# Side-chain recognition between a nanobody and a winged helix-turn-helix regulator

The target is a bacterial winged helix-turn-helix transcriptional regulator.

Target sequence: MHDDPNATCPVARALDLIGDRWSLLIVRDAFDGVHRFSDFQRSLGMSRSMLSQRLQALQESGVLAQQPAVDGSRYHDYVLTPKGQALFTLVVALRQWGEA

Starting nanobody, numbered sequentially rather than by an antibody scheme: QVQLQESGGGLVQAGGSLRLSCAASGSISDGTLAGWYRQAPGKQREFVAISKNGLTDYAGSVKGRFTISRDNAKNTVYLQMNSLEPEDTAVYYCNVLRGEVYYWGQGTQVTVSA

All structures and outcomes described here are computed predictions that have not been tested by experiment.

## 1. Mutant Y102T

Y102T, in the binder's CDR3 loop, likely disfavors complex formation. In the starting design, which serves as the first reference, the tyrosine rests against target H35 and V79. With threonine, the nanobody cannot be placed on the target with confidence. A broad aromatic ring can span a loop histidine and a strand valine, whereas threonine is probably too short to do so. The reference keeps Y102.

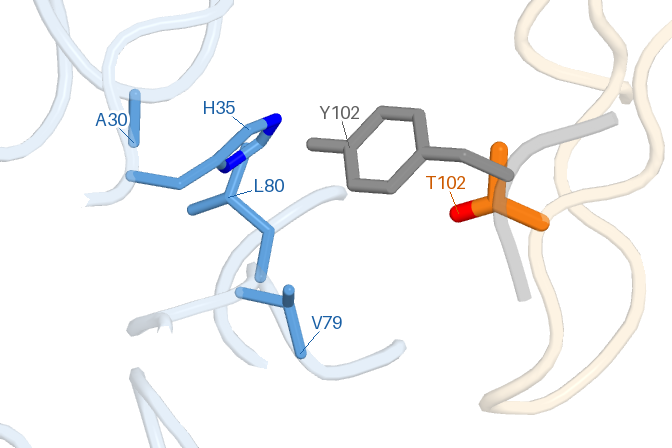
Y102T beside target A30, H35, V79 and L80, with the old side chain in gray, the new one in orange and target residues in blue. Only one of the repeated predictions is pictured each time, with dashes for its possible hydrogen bonds; a bond that most other predictions lack is treated as absent in the text.

## 2. Mutant V101R

Judged against the reference, V101R in CDR3 confers essentially no change in predicted binding. The valine has no persistent contact with the target, and the much longer arginine only grazes target Q67. This side chain appears to lie at the margin of the interface, where added length and positive charge find little to engage. V101 is retained.

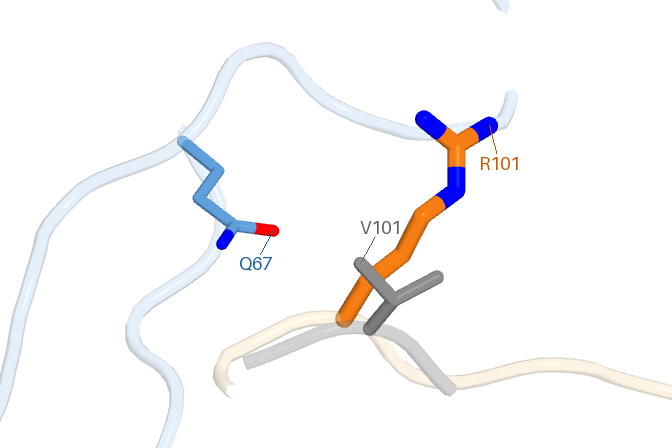
V101R with target Q67.

## 3. Mutant L33F

The L33F mutant, altered in CDR1, is predicted to gain affinity for the target. Leucine and phenylalanine both lie against target F31 and F88, but the larger, flatter ring plausibly covers these aromatic helix residues more fully.

Nearby contacts also shift. Binder F47 reaches target R95, and binder I50 leaves target F31. Binder D57 exchanges its packing against target R95 for V92 and approaches the like charge of target E99. The mutant becomes the reference.

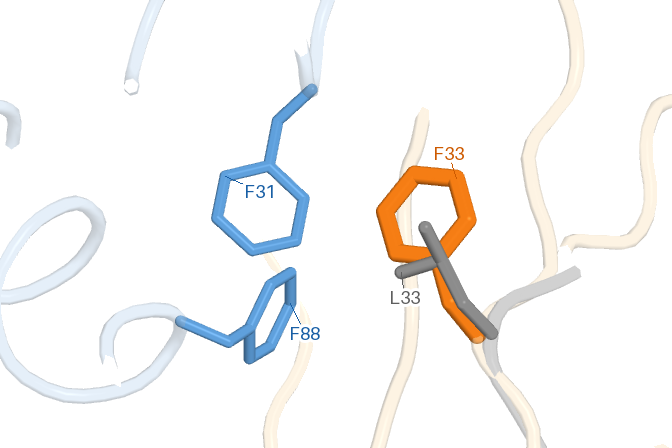
L33F with target F31 and F88.

## 4. Mutant E100R

E100R in CDR3 likely leaves complex formation unaffected. In the reference, the glutamate sits against target T81 and P82, and its backbone forms a hydrogen bond with target Q67. Arginine keeps T81 and picks up target A65, while giving up P82 and the hydrogen bond. That a charge reversal is tolerated suggests that the sign of the charge matters little here. The reference keeps E100.

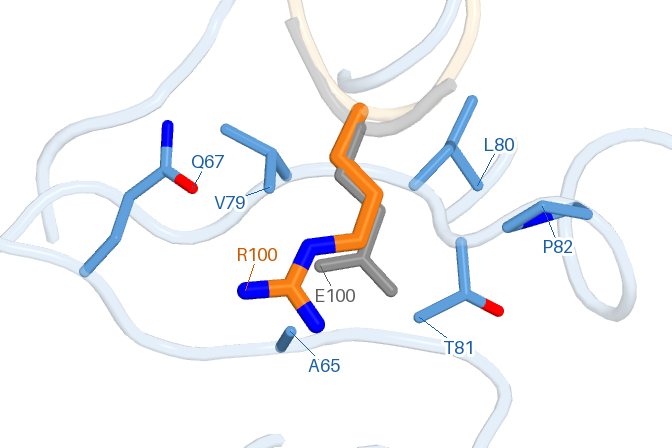
E100R among target A65, Q67, V79, L80, T81 and P82.

## 5. Mutant E100L

Compared with the reference, E100L confers diminished predicted binding. Leucine preserves the backbone hydrogen bond to target Q67 and the contact with T81, and trades target P82 for A65 and V79. Further along the loop, binder Y102 loses its hydrogen bond to the backbone of target L80.

The new hydrophobic contacts may therefore come at the expense of Y102, which also uses target V79. Arginine at this position neither packs against V79 nor removes that bond, consistent with this reading. E100 stays.

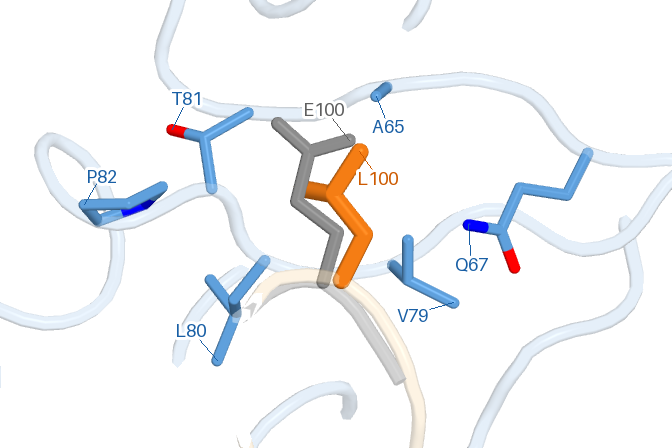
E100L among target A65, Q67, V79, L80, T81 and P82.

## 6. Mutant K52P

The K52P mutant, altered in CDR2, is expected to lose a great deal of affinity. The lysine lies along target Q85 and F88, whereas the proline mutant has no reliably modelled position on the target. Proline lacks the reach of lysine, restricts the backbone and removes an amide hydrogen, so lost packing and a distorted loop are both possible causes. The substitution is not carried forward.

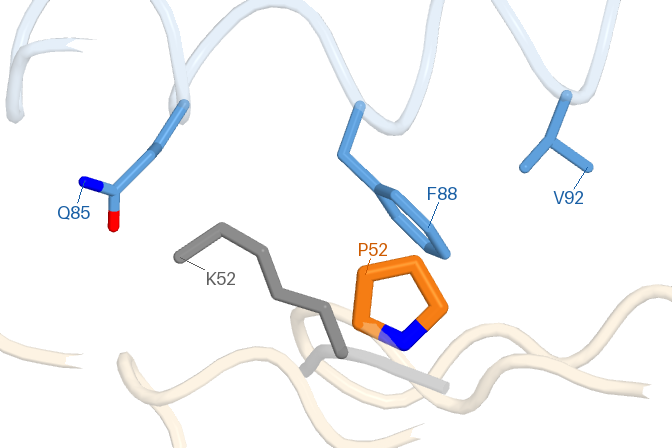
K52P laid onto the earlier design's pose, with target Q85, F88 and V92.

## 7. Mutant K52Y

K52Y likely disfavors complex formation to a large degree. The lysine's contacts with target Q85 and F88 again give way to an uncertain binding arrangement. An aromatic ring might seem a natural partner for target F88, but tyrosine is wide and rigid where lysine is slender and flexible. Shape is a plausible obstacle, although there are no dependable new contacts to confirm it. The reference is unchanged.

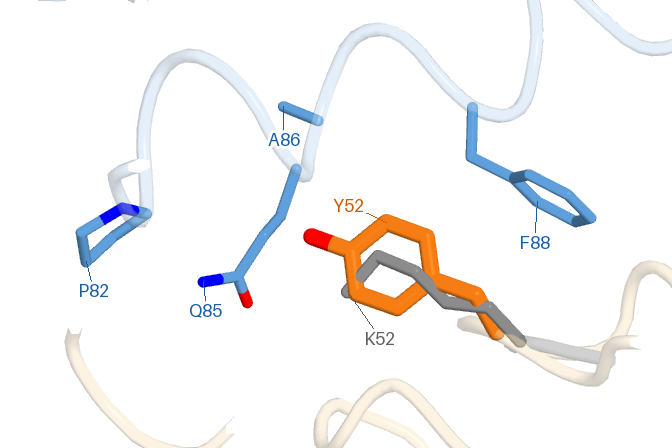
K52Y near target P82, Q85, A86 and F88.

## 8. Mutant L97G

Judged against the reference, L97G in CDR3 confers greatly diminished predicted binding. The leucine touches target L80 and Q85, and without it no well-defined complex emerges. Glycine removes the entire side chain and frees the backbone, so it may both leave a gap at the interface and loosen the loop. The reference keeps its leucine.

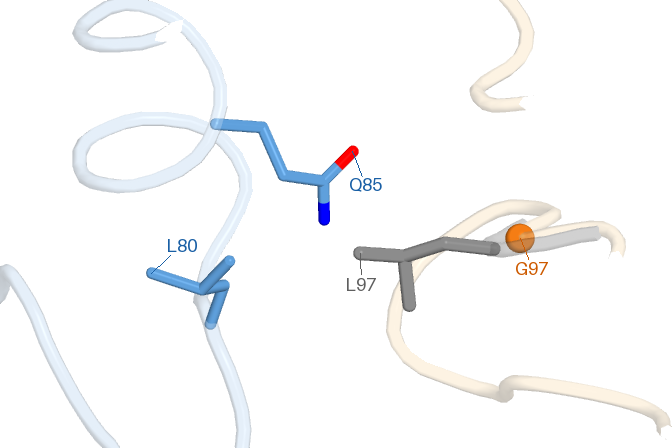
L97G laid onto the earlier design's pose, with target L80 and Q85.

## 9. Mutant Y102Q

The Y102Q mutant is predicted to suffer a large loss of affinity. In the reference, this CDR3 tyrosine covers target H35 and V79 and forms a hydrogen bond with the backbone of target L80. With glutamine, the placement of the binder becomes unreliable. Glutamine can also form hydrogen bonds, so polarity alone seems insufficient. The ring probably supplies a packing surface while holding the hydroxyl at a suitable distance. Y102 is retained.

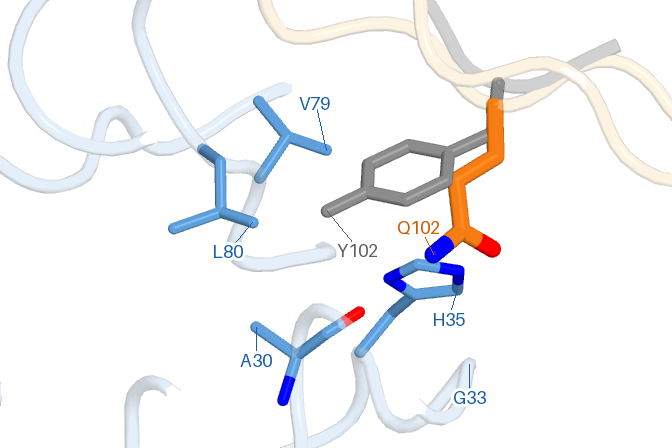
Y102Q laid onto the earlier design's pose, with target A30, G33, H35, V79 and L80.

## 10. Mutant K52M

K52M in CDR2 likely favors complex formation. Methionine lies against the same target residues as lysine, Q85 and F88, while binder L97 loses its contact with target L80.

Because the partners of position 52 are unchanged, the benefit presumably comes from the character of the contact. Methionine keeps the slender, flexible shape that proline and tyrosine lack. It also dispenses with a charge that is costly to shield from water, and offers a polarizable sulfur near an aromatic ring. The new reference carries L33F and K52M.

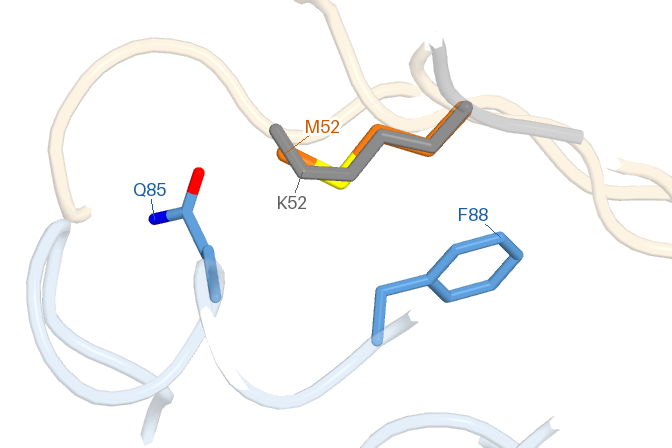
K52M with target Q85 and F88.

## 11. Mutant L97Y

Relative to the reference, L97Y in CDR3 confers much weaker predicted binding. Tyrosine keeps the leucine's contact with target Q85 and adds P82. Across the interface, however, binder F47 leaves target R95, and the backbone of binder T56 loses a hydrogen bond to target Q96. Binder D57 also moves away from the like charge of target E99.

These distant changes suggest that the bulky ring shifts how the whole nanobody sits, at a cost that outweighs the local gain. The substitution is set aside.

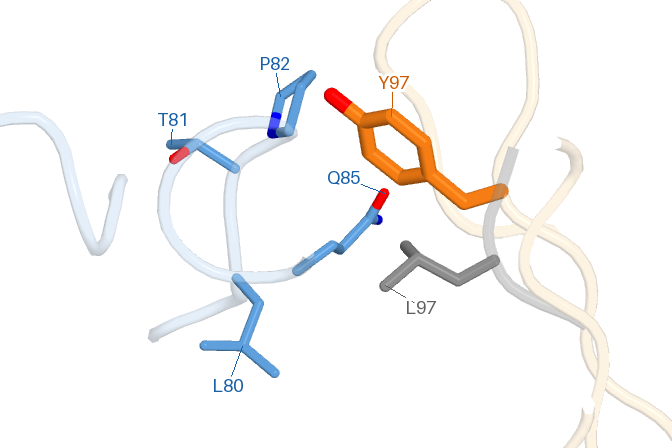
L97Y near target L80, T81, P82 and Q85.

## 12. Mutant I50V

The I50V mutant, altered in CDR2, is expected to keep roughly the affinity of the reference. Valine is one carbon smaller than isoleucine but still reaches target F88, which may be why the trimming is tolerated. The hydrogen bond from the backbone of binder T56 to target Q96 disappears without evident cost, so its loss alone is unlikely to explain the L97Y result. The reference keeps I50.

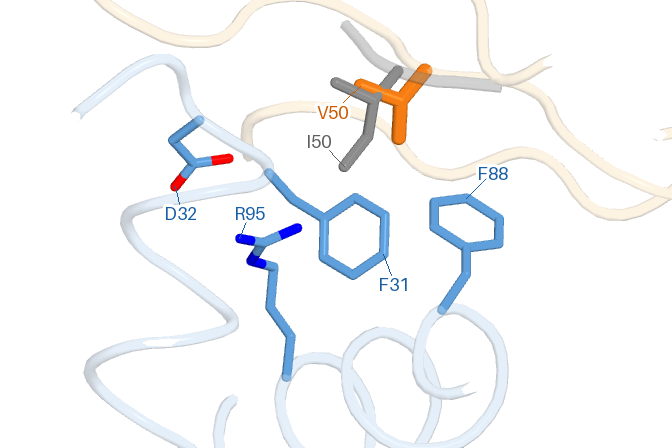
I50V with target F31, D32, F88 and R95.

## 13. Mutant Y102T in the L33F/K52M background

Y102T, now made alongside F33 and M52, likely disfavors complex formation here too. Where tyrosine packs against target H35 and V79, threonine only brushes target Q67 and V79. Binder L97 regains target L80, binder T56 loses its backbone hydrogen bond to target Q96, and binder D57 draws away from target E99. The improvements in the other loops apparently do not make the tyrosine ring dispensable. Y102 stays.

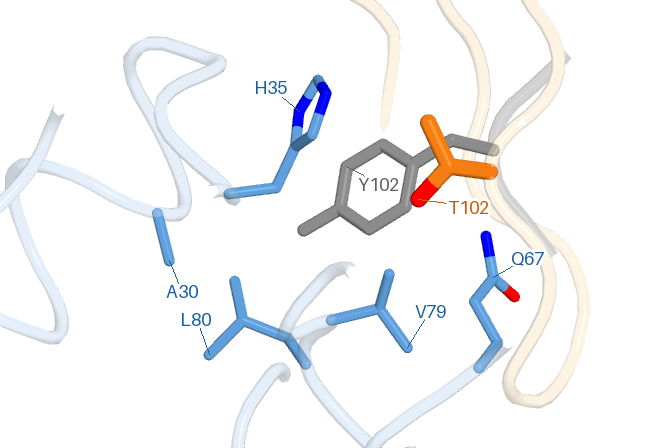
Y102T with target A30, H35, Q67, V79 and L80.

## 14. Mutant L97I

Judged against the reference, L97I in CDR3 confers improved predicted binding. Both isomers contact target Q85, and the differences appear elsewhere. Binder Y37 gains a hydrogen bond to target D32, binder Y102 gains one to the backbone of target A30, and binder D57 settles against target Q96. Packing is lost between binder Y37, F47 and E100 and target G33, D32 and P82, respectively.

Isoleucine preserves the volume of leucine, unlike glycine or tyrosine, but branches closer to the backbone. This may steady the loop or adjust the fit enough for neighboring polar groups to meet their partners. L97I joins L33F and K52M in the reference.

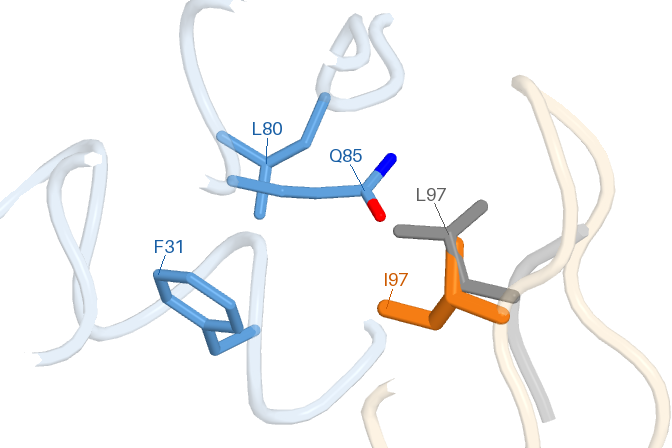
L97I with target F31, L80 and Q85.

## 15. Mutant G99M

The G99M mutant, altered in CDR3, is predicted to lose affinity sharply. The glycine's backbone forms a hydrogen bond with target Q85, whereas methionine leaves the binding arrangement unresolved. Glycine permits close approach and backbone angles that other residues adopt poorly, and either property could be needed for this bond. G99 is retained.

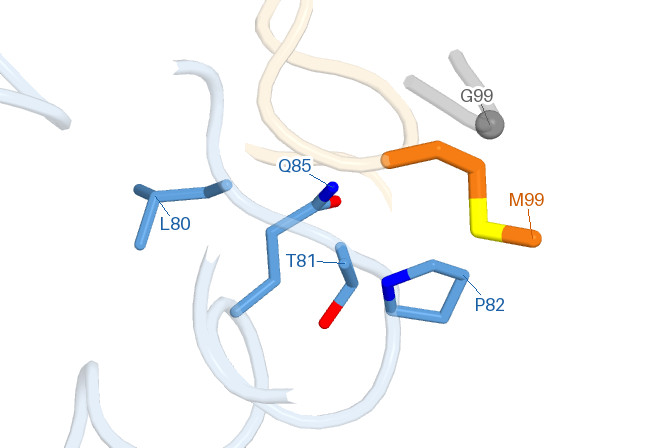
G99M laid onto the earlier design's pose, with target L80, T81, P82 and Q85.

## 16. Mutant F33L

F33L, which restores the original CDR1 residue, likely disfavors complex formation strongly. Phenylalanine spans target F31 and F88, but leucine now reaches only F31, and binder Y37 loses its hydrogen bond to target D32. Leucine did reach F88 in the starting design, which suggests that the fit adopted with M52 and I97 has come to depend on the larger ring. The reference keeps F33.

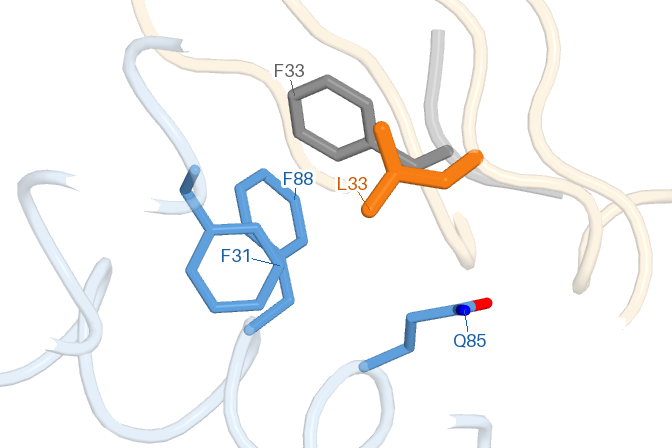
F33L with target F31, Q85 and F88.

## 17. Mutant Y58L

Compared with the reference, Y58L in CDR2 confers no appreciable change in predicted binding. The tyrosine makes no lasting contact with the target, and leucine only skims target E99. The ring at this position seems to contribute little to recognition, in contrast to that of binder Y102. The substitution is not adopted.

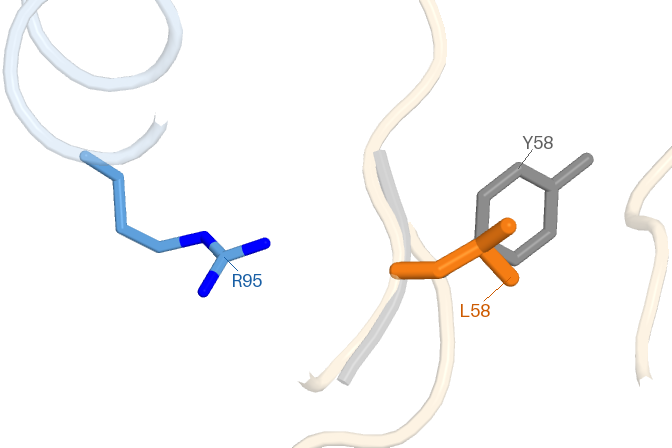
Y58L with target R95.

## 18. Mutant Y58E

The Y58E mutant is expected to retain about the same affinity as the reference. Glutamate replaces a tyrosine that has no steady partner and makes only glancing contact with target E99. The like charges could repel, but the encounter is presumably too slight or too exposed to water to matter. Y58 remains.

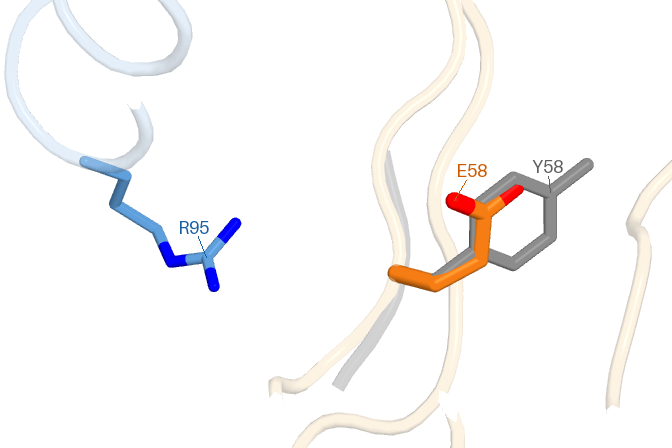
Y58E with target R95.

## What the target asks of a binder

The best design carries L33F, K52M and L97I. Its predicted binding is far better than that of the starting nanobody, and its interface is modelled with moderate confidence.

Final sequence: QVQLQESGGGLVQAGGSLRLSCAASGSISDGTFAGWYRQAPGKQREFVAISMNGLTDYAGSVKGRFTISRDNAKNTVYLQMNSLEPEDTAVYYCNVIRGEVYYWGQGTQVTVSA

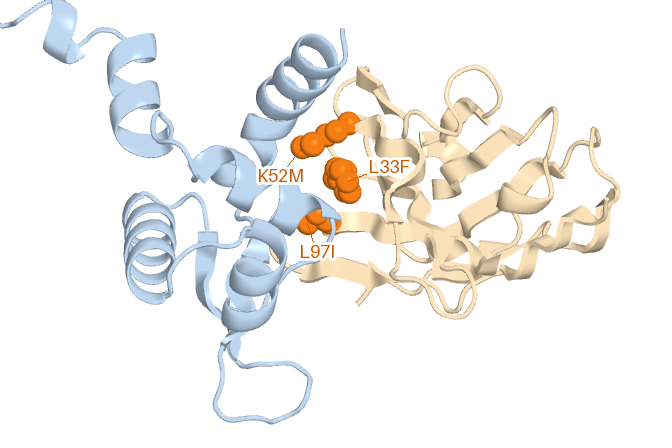
The whole final complex, with the target in pale blue, the binder in pale orange and the side chains that differ from the start as orange spheres.

The predictions favor a closely fitted nonpolar surface over target F31, Q85 and F88. On the binder, this means phenylalanine at 33 to bridge the aromatic rings, a slender, uncharged methionine at 52, and a medium-sized aliphatic residue at 97, preferably isoleucine. Either isoleucine or valine serves at 50.

They also favor keeping binder G99, whose backbone bonds to target Q85, and binder Y102, which covers target A30, G33, H35 and V79 and bonds to the backbone of A30 and L80. In the final model, binder L55 extends the packing over target F88, T89 and V92. Binder Y37 forms hydrogen bonds with target D32 and the F31 backbone, binder D57 bonds to target Q96, and binder K63 forms a salt bridge with target E99. Binder positions 37, 55, 57 and 63 are not varied here, so their preferences remain unknown.

Binder positions 58 and 101 tolerate the substitutions tried, and 100 accepts glutamate or arginine but fares worse with leucine. The predictions weigh against proline or tyrosine at 52, glycine or tyrosine at 97, a large side chain at 99, and loss of the aromatic ring at 33 or 102.